Researcher: The target is holo-[acyl-carrier-protein] synthase from Eggerthellaceae: MIIGIGTDILEHEQLAALDGKWDDAFFRRTFTPAEHAEALASTNPLHYFAGRFCVKESVIKAFNGWAETAQMKDIETLSDPTGEPRVYMRGALEGVLPDDTHVHVSISHDKHFSVAFVVGERP

The starting nanobody, numbered sequentially, is: QVQLQESGGGLVQAGGSLRLSCAVSGSIFKILIPDWYRQAPGKQRELVASLGSFGSTEYADSVKGRFTITRDNAKNTVYLQMNSLKPEDTAVYYCHAYIFDEDVGGPLRAYWGQGTQVTVSS

Computed backbone of the complex, before any changes:
């Protein structure tokens, strides 16, 4: 049973004024240290951050109304050893969704845009 | 073209209350991470209160329980309710936010207000 769906798209140019300013409060307050480390290890940190921002927005849209105290950095997306993105609910989001909830994420991008898609489901 | 304008500052006796307002004007698409900062004479600017994307709040330890940040989306206005004011709260208070301006696809930029003086007398 699908309990939530969210998507978000971001043009990379929208973040251009902050490109290279990785210590800016926007990045520091939006992304976890682990997301920061993965972004800086990537070939294009701005595109990496854009994709993870889209995931955070997609999760907010998918589960609107239950995350009243959560912050964007409570939605953490990290790559597994095969490079596949995995979403983790941290901090104020821990235990907020029903225990049998599965959260699926897909990220795509091209030269100009990043897009994310999130589905929450239960048996 | 986007502007942040603070109001509601002034002189108040210790134990009193003030409500600061930050009106966001201009062509805006989305306001992210609205905050209040303050700067006392001879000190560095410090974060006082922050309102996150999910409506979460963060407060400096020195104001926790006394100050409340809120937002009115219909008016594009952010508020700081300041209760039980102390002389130590005397500072210039600044509104700050990250804003996607103009239209869909507009750039994300940081904006600061001009500041409003709050003076708490004993």
């Amino acid at each position: 049973m699908i309990i939530g769906i969210g998507t978000d798209i971001l043009e990379h140019e929208q973040l251009a004024a902050l490109d290279g300013k990785w210590d800016d409060a926007f990045f520091r307050r939006t992304f976890t240290p682990a997301e920061h480390a993965e972004a800086l290890a990537s070939t294009n940190p701005l595109h990496y951050f854009a994709g993870r921002f889209c995931v955070k927005e997609s999760v907010i849209k998918a589960f609107n109304g239950w995350a009243e105290t959560a912050q964007m950095k409570d939605i953490e997306t990290l790559s597994d050893p095969t490079g596949e993105p995995r979403v983790y609910m941290r901090g104020a989001l821990e235990g907020v969704l029903p225990d049998d909830t599965h959260v699926h994420v897909s990220i795509s991008h091209d030269k100009h845009f990043s897009v994310a898609f999130v589905v929450g489901e239960r048996p | 073209q986007v502007q942040l304008q603070e109001s509601g500052g002034g002189l108040v006796q210790a134990g009193g209350s003030l409500r600061l307002s930050c009106a966001v004007s201009g062509s805006i698409f989305k306001i992210l991470i609205p905050d209040w900062y303050r700067q006392a004479p001879g000190k560095q600017r410090e974060l006082v209160a922050s309102l996150g994307s999910f409506g979460s709040t963060e407060y400096a330890d020195s104001v926790k329980g006394r100050f409340t940040i809120t937002r009115d989306n219909a008016k594009n206005t952010v508020y700081l309710q300041m209760n039980s004011l102390k002389p130590e709260d005397t500072a210039v208070y600044y509104c700050h936010a990250y804003i996607f301006d103009e239209d869909v696809g507009g750039p994300l930029r940081a904006y600061w207000g001009q500041g409003t003086q709050v003076t708490v007398s004993s």

Modeller: All structures and outcomes here come from prediction, with no affinity measured.

Researcher: The first trial changes binder Gly52 to Phe and Pro107 to Lys. Gly52 has no stable contact, and Pro107 grazes target Gln14. Does the variant hold on more tightly?

Modeller: Seemingly yes, in the prediction, and it becomes the parent sequence. Phe52 packs against target Gln71, while Lys107 forms a salt bridge with target Glu13. Added surface and complementary charge could each contribute.

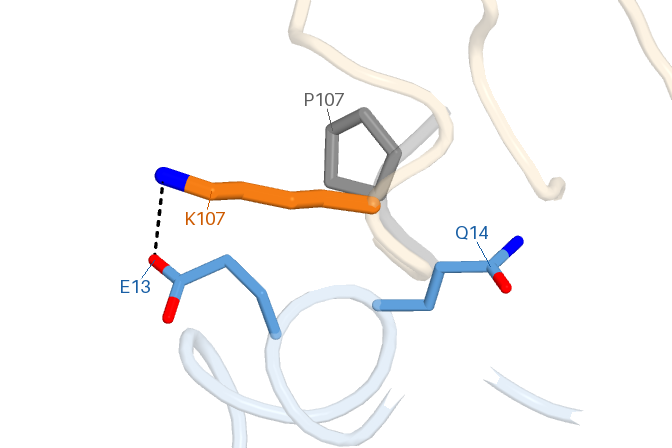
Pro107 to Lys beside target Glu13 and Gln14, with the old side chain gray, the new orange and target residues blue. Throughout, dashed lines are the polar contacts of just the one model drawn; the description keeps to bonds found in a majority of the models.

Researcher: Next come Gly55 to Ile and Tyr98 to Trp. Gly55 brushes target Glu68; Tyr98 hydrogen-bonds to target Asp24 and the Phe26 backbone, and packs against Ala25 and Phe26. Would this mature affinity?

Modeller: No, predicted affinity erodes sharply, and no reliable pose emerges. Trp lacks tyrosine's hydroxyl, and Ile may strain the CDR2 loop; either could be responsible.

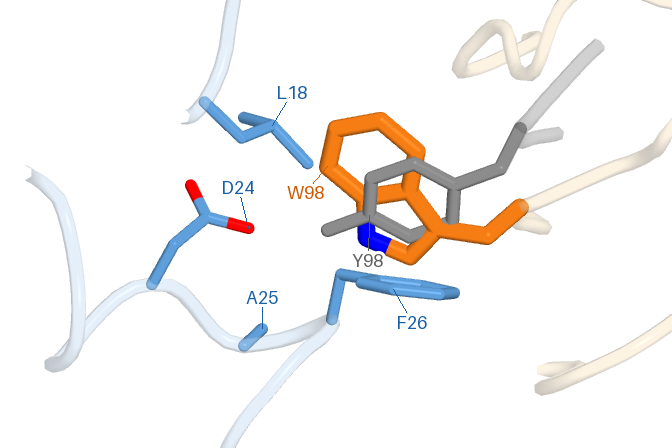
Tyr98 to Trp near target Leu18, Asp24, Ala25 and Phe26.

Researcher: Asp35 salt-bridges to target Arg29, and Ser53 lies against target Ile60 and Met72. Are Asp35 to Trp and Ser53 to Met likely to strengthen binding?

Modeller: No, they probably weaken it greatly. The variant cannot be placed with confidence. Removing the charge partner of Arg29 is a plausible cause, as is the added bulk.

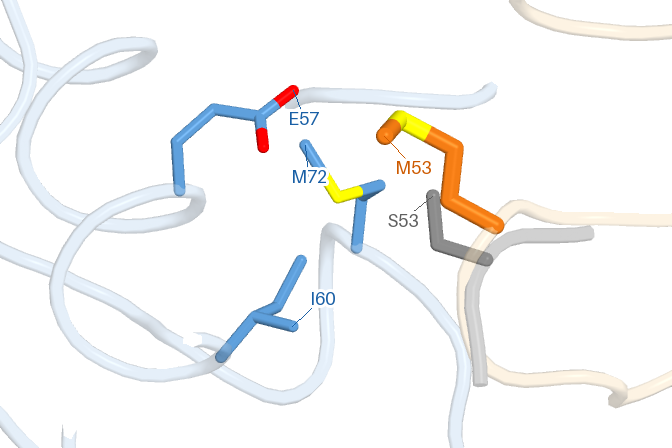
Ser53 to Met near target Glu57, Ile60 and Met72.

Researcher: Now Phe52 to Tyr and Leu108 to Gly. Phe52 rests on target Gln71; Leu108 packs against target Leu15, Leu18 and Phe26, and shares a backbone hydrogen bond with Gln14. Is this a predicted improvement?

Modeller: No, a large step backward, with no dependable pose. Gly would leave that hydrophobic patch uncovered, though Tyr52 may also matter.

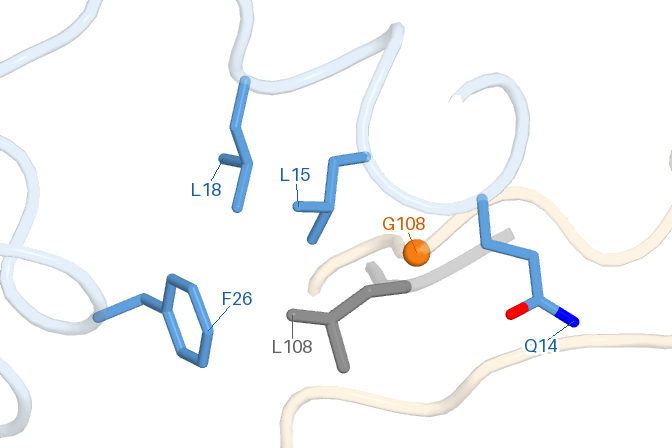
Leu108 to Gly near target Gln14, Leu15, Leu18 and Phe26.

Researcher: Ser56 touches target Thr69 and Ala70, hydrogen-bonding to the latter's backbone; Asp103 has no lasting contact. Are Ser56 to Gly and Asp103 to Ser favourable?

Modeller: Yes, they are predicted to be, and both carry forward. Gly56 makes a backbone hydrogen bond with target Glu68, while Ser103 stays free. Binder Leu32 gains target Phe26, but binder Ser53 and Phe54 loosen from target Met72 and Glu68, respectively. Glycine may let the loop resettle, although the mutations are not tested separately.

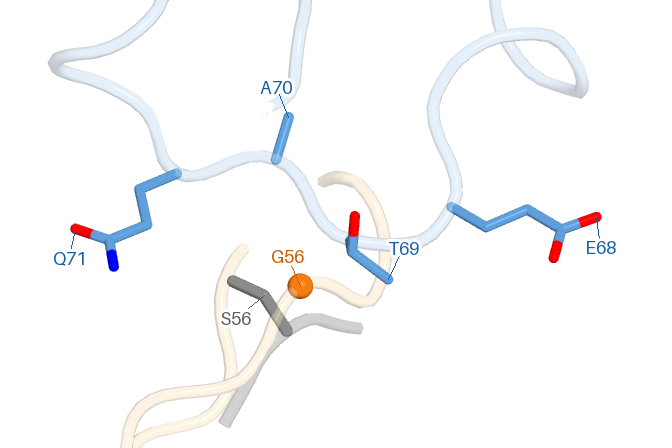
Ser56 to Gly near target Glu68, Thr69, Ala70 and Gln71.

Researcher: Take Phe54 to Leu, Gly55 to Phe and Gly56 to Arg. Phe54 contacts target Ile60, Ala70 and Ile75, and both glycines adjoin target Glu68. Would these raise or lower binding?

Modeller: Lower it greatly, the prediction suggests, leaving the pose uncertain. Losing an aromatic ring and both flexible glycines probably spoils the loop's fit.

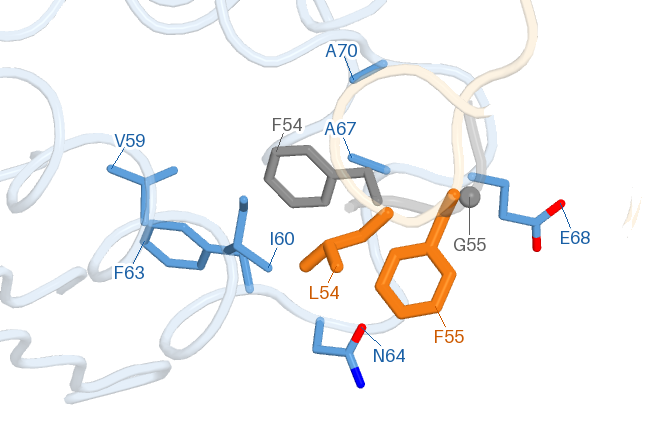
Phe54 to Leu and Gly55 to Phe, overlaid on the earlier pose, near target Ile60, Ala67, Glu68 and Ala70.

Researcher: Lys30 forms a salt bridge with target Glu57, and Phe52 leans on target Gln71. Do Lys30 to Leu and Phe52 to Met tighten the grip?

Modeller: Seemingly not; the modelled grip loosens greatly. Met52 still reaches Gln71, but Leu30 finds no stable partner. The lost salt bridge is the likelier cause, though it is not isolated.

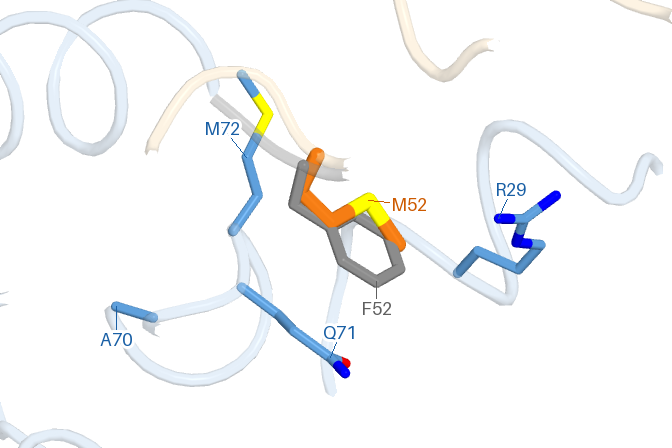
Phe52 to Met near target Arg29, Ala70, Gln71 and Met72.

Researcher: Consider Phe54 to Tyr, Glu102 to Ala and Arg109 to Leu. Only Phe54 has steady contacts, with target Ile60, Ala70 and Ile75. Would this be affinity-maturing?

Modeller: Yes, predicted affinity matures, giving a new parent sequence. Tyr54 keeps those partners and adds target Gln71 and Met72. Ala102 makes no lasting contact, and Leu109 skims target Ala17. Fuller aromatic packing may explain the gain, but the credit belongs to the set.

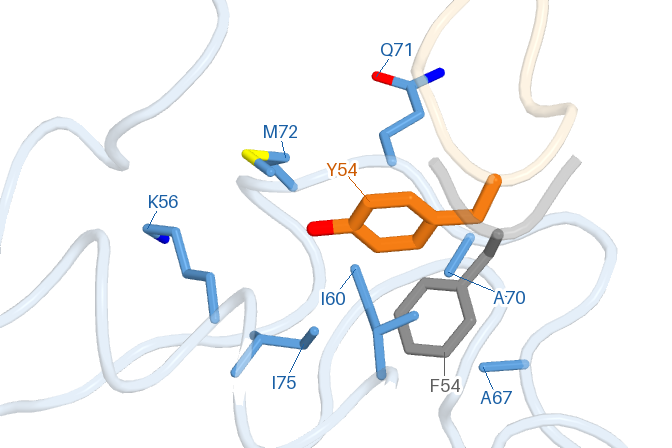
Phe54 to Tyr among target Ile60, Ala70, Gln71, Met72 and Ile75.

Researcher: Lys30 pairs with target Glu57, while Glu58 has no firm contact. Are Lys30 to Arg and Glu58 to Asp likely to strengthen binding?

Modeller: No, they are predicted to be neutral, so the parent sequence stays. Arg30 keeps the salt bridge, and Asp58 grazes target Gln71. Binder Leu47 and Thr57 pick up target Arg29 and Gln71, respectively, while Tyr54 loses target Ala70 and Ile75. These shifts may cancel.

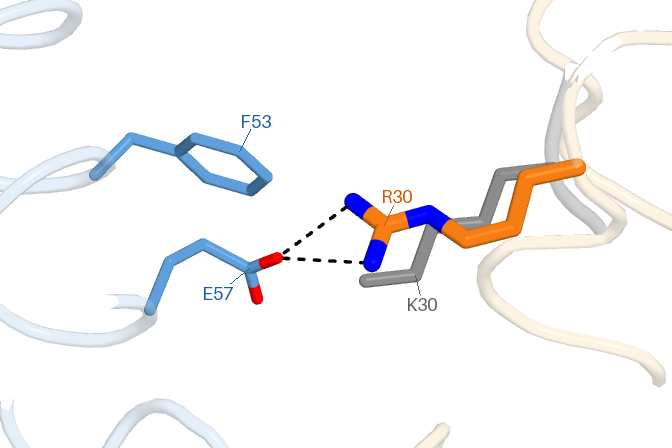
Lys30 to Arg beside target Phe53 and Glu57.

Researcher: Suppose Lys30 to Arg and Glu58 to Asp are joined by Ile99 to Ala, another position without steady contact. Does that improve on the parent sequence?

Modeller: No, it is a predicted step backward. Arg30 still pairs with target Glu57, and Asp58 and Ala99 stay free, but binder Leu32 loses target Phe26. Since the pair alone is neutral, Ala99 is implicated; Ile99 may support the binding loops.

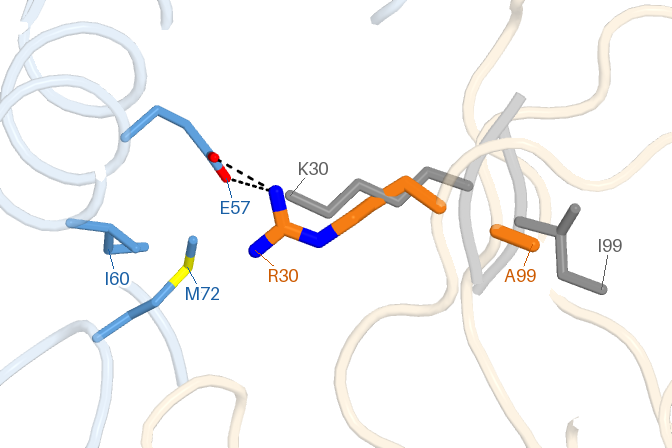
Lys30 to Arg and Ile99 to Ala, with target Glu57, Ile60 and Met72.

Researcher: Neither Glu58 nor Ala110 consistently touches the target. Are Glu58 to Asp and Ala110 to Ser favourable?

Modeller: They are computed to be neutral and are not kept. Asp58 only brushes target Gln71 and Ser110 stays free, so probably little changes at the interface.

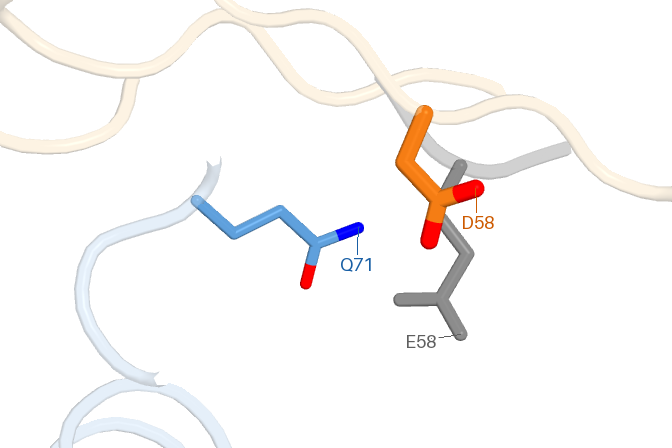
Glu58 to Asp beside target Gln71.

Researcher: Lys30 bridges to target Glu57, and Ser53 now just skims target Met72. Would Lys30 to Arg with Ser53 to Ile raise or lower binding?

Modeller: Neither; predicted binding is about unchanged. Arg30 preserves the bridge, Ile53 remains marginal, and binder Tyr54 loses target Ile75. Either positive side chain seems to suit Glu57.

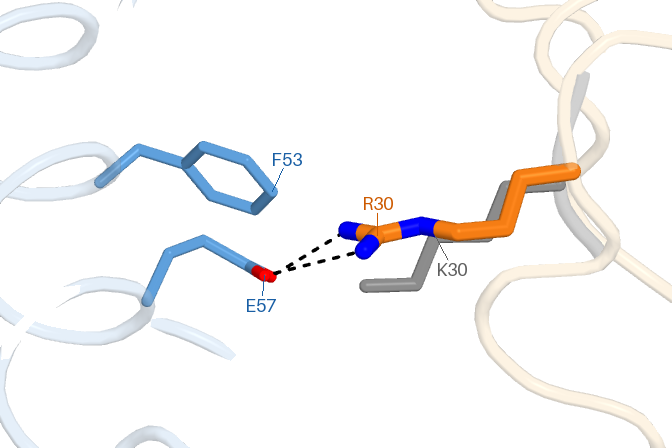
Lys30 to Arg next to target Phe53 and Glu57.

Researcher: Next are Gly56 to Trp and Tyr98 to Val. Gly56 lightly touches target Thr69, Ala70 and Gln71; Tyr98 packs and hydrogen-bonds along target Asp24 to Phe26. Does this variant hold tighter?

Modeller: Seemingly not; its predicted grip is far looser, with no trustworthy pose. Val removes both ring and hydroxyl, and Trp may crowd the loop.

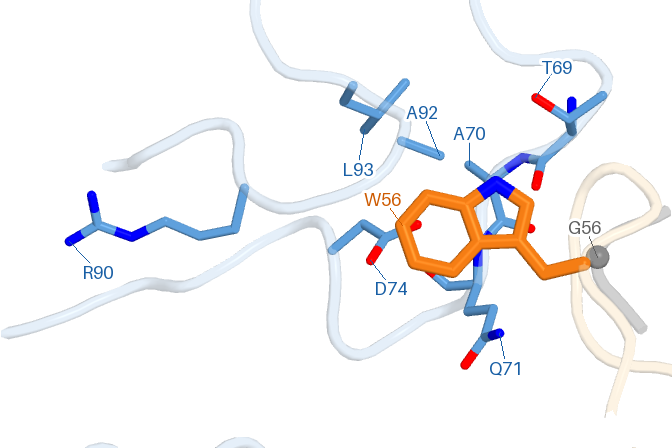
Gly56 to Trp, overlaid on the earlier pose, near target Thr69, Ala70 and Gln71.

Researcher: Gly55 brushes target Glu68, Thr69 and Ala70, while Phe100 packs against target Leu10, Gln14 and Phe53. Would Gly55 to Thr and Phe100 to Ala mature affinity?

Modeller: No, computed affinity falls steeply and the pose is unresolved. Ala probably leaves a hydrophobic gap. Every Gly55 replacement has also fared badly, though always alongside other mutations.

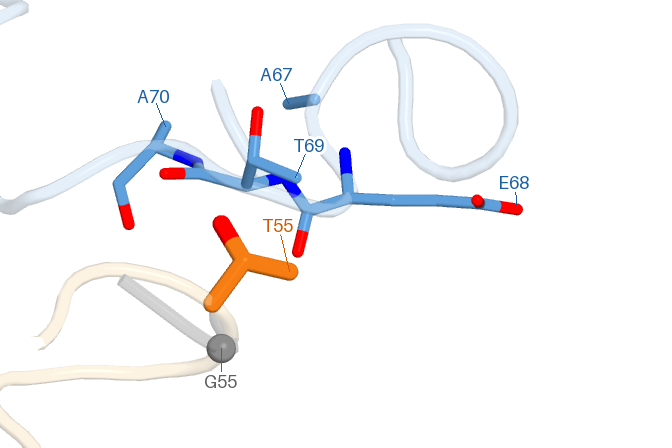
Gly55 to Thr, overlaid on the earlier pose, near target Ala67, Glu68, Thr69 and Ala70.

Researcher: What about Ser53 to Ile, Glu58 to Asp and Ala110 to Ser? Of these, only Ser53 even grazes the target, at Met72. Is stronger binding likely?

Modeller: No, the prediction is roughly neutral. None of the new residues holds a contact, and binder Tyr54 again loses target Ile75. These positions appear peripheral.

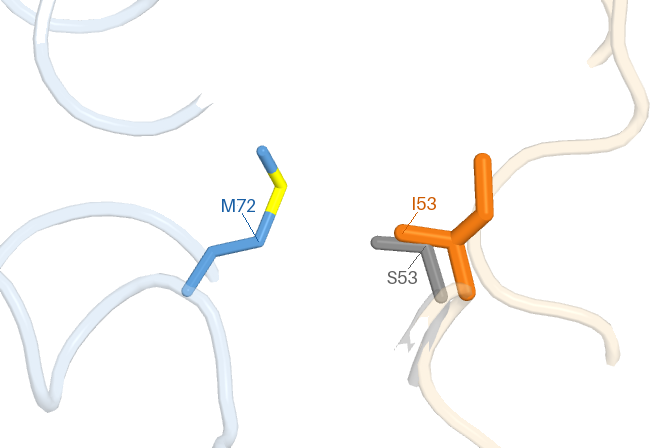
Ser53 to Ile beside target Met72.

Researcher: Tyr54 sits among target Ile60, Ala70, Gln71, Met72 and Ile75, and Leu109 skims target Ala17. Are Tyr54 to Glu and Leu109 to Ser a predicted improvement?

Modeller: No, a major step backward. Glu54 retains only Ile60, Ser109 loses touch, and binder Phe100 leaves target Phe53. Binder Thr57 gains a backbone hydrogen bond to target Gln71, apparently too little to compensate. A carboxylate probably suits this largely nonpolar pocket poorly.

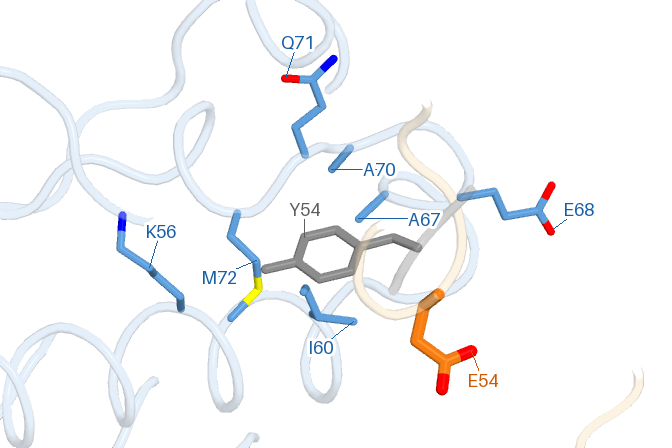
Tyr54 to Glu near target Lys56, Ile60, Ala70, Gln71 and Met72.

Researcher: Which design comes out best?

Modeller: The one carrying Phe52, Tyr54, Gly56, Ala102, Ser103, Lys107 and Leu109. It is predicted to bind far better than the start, with a moderately confident interface: QVQLQESGGGLVQAGGSLRLSCAVSGSIFKILIPDWYRQAPGKQRELVASLFSYGGTEYADSVKGRFTITRDNAKNTVYLQMNSLKPEDTAVYYCHAYIFDASVGGKLLAYWGQGTQVTVSS

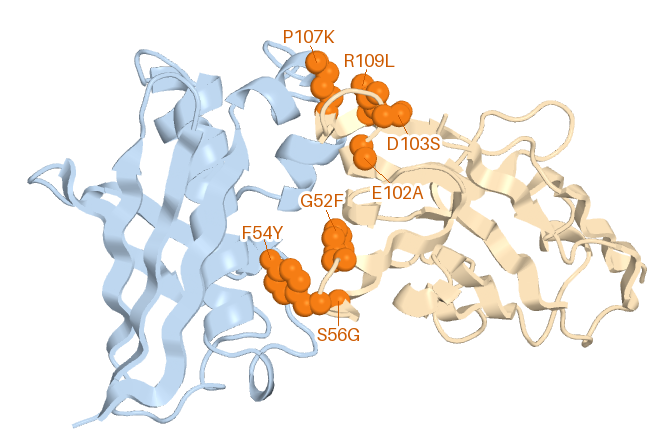
The final complex, with the target pale blue, the binder pale orange and the changed side chains as orange spheres.

Researcher: What does this target want from a binder?

Modeller: The predictions favor hydrophobic packing supported by matched charges. Binder Tyr54 fills the pocket around target Ile60, Met72 and Ile75, with Phe52 against target Gln71. Binder Leu32, Phe100 and Leu108 cover target Leu10, Leu15, Leu18, Phe26 and Phe53, and Tyr98 hydrogen-bonds to target Asp24 and Phe26.

They also favor Lys or Arg at binder position 30 for target Glu57, Lys107 for target Glu13, and Asp35 for target Arg29. Keep the binder's Gly55, Gly56 and Ile99. Avoid charge at 54, broken salt bridges and smaller side chains at 98, 100 or 108, remembering that most of this evidence comes from combined mutations.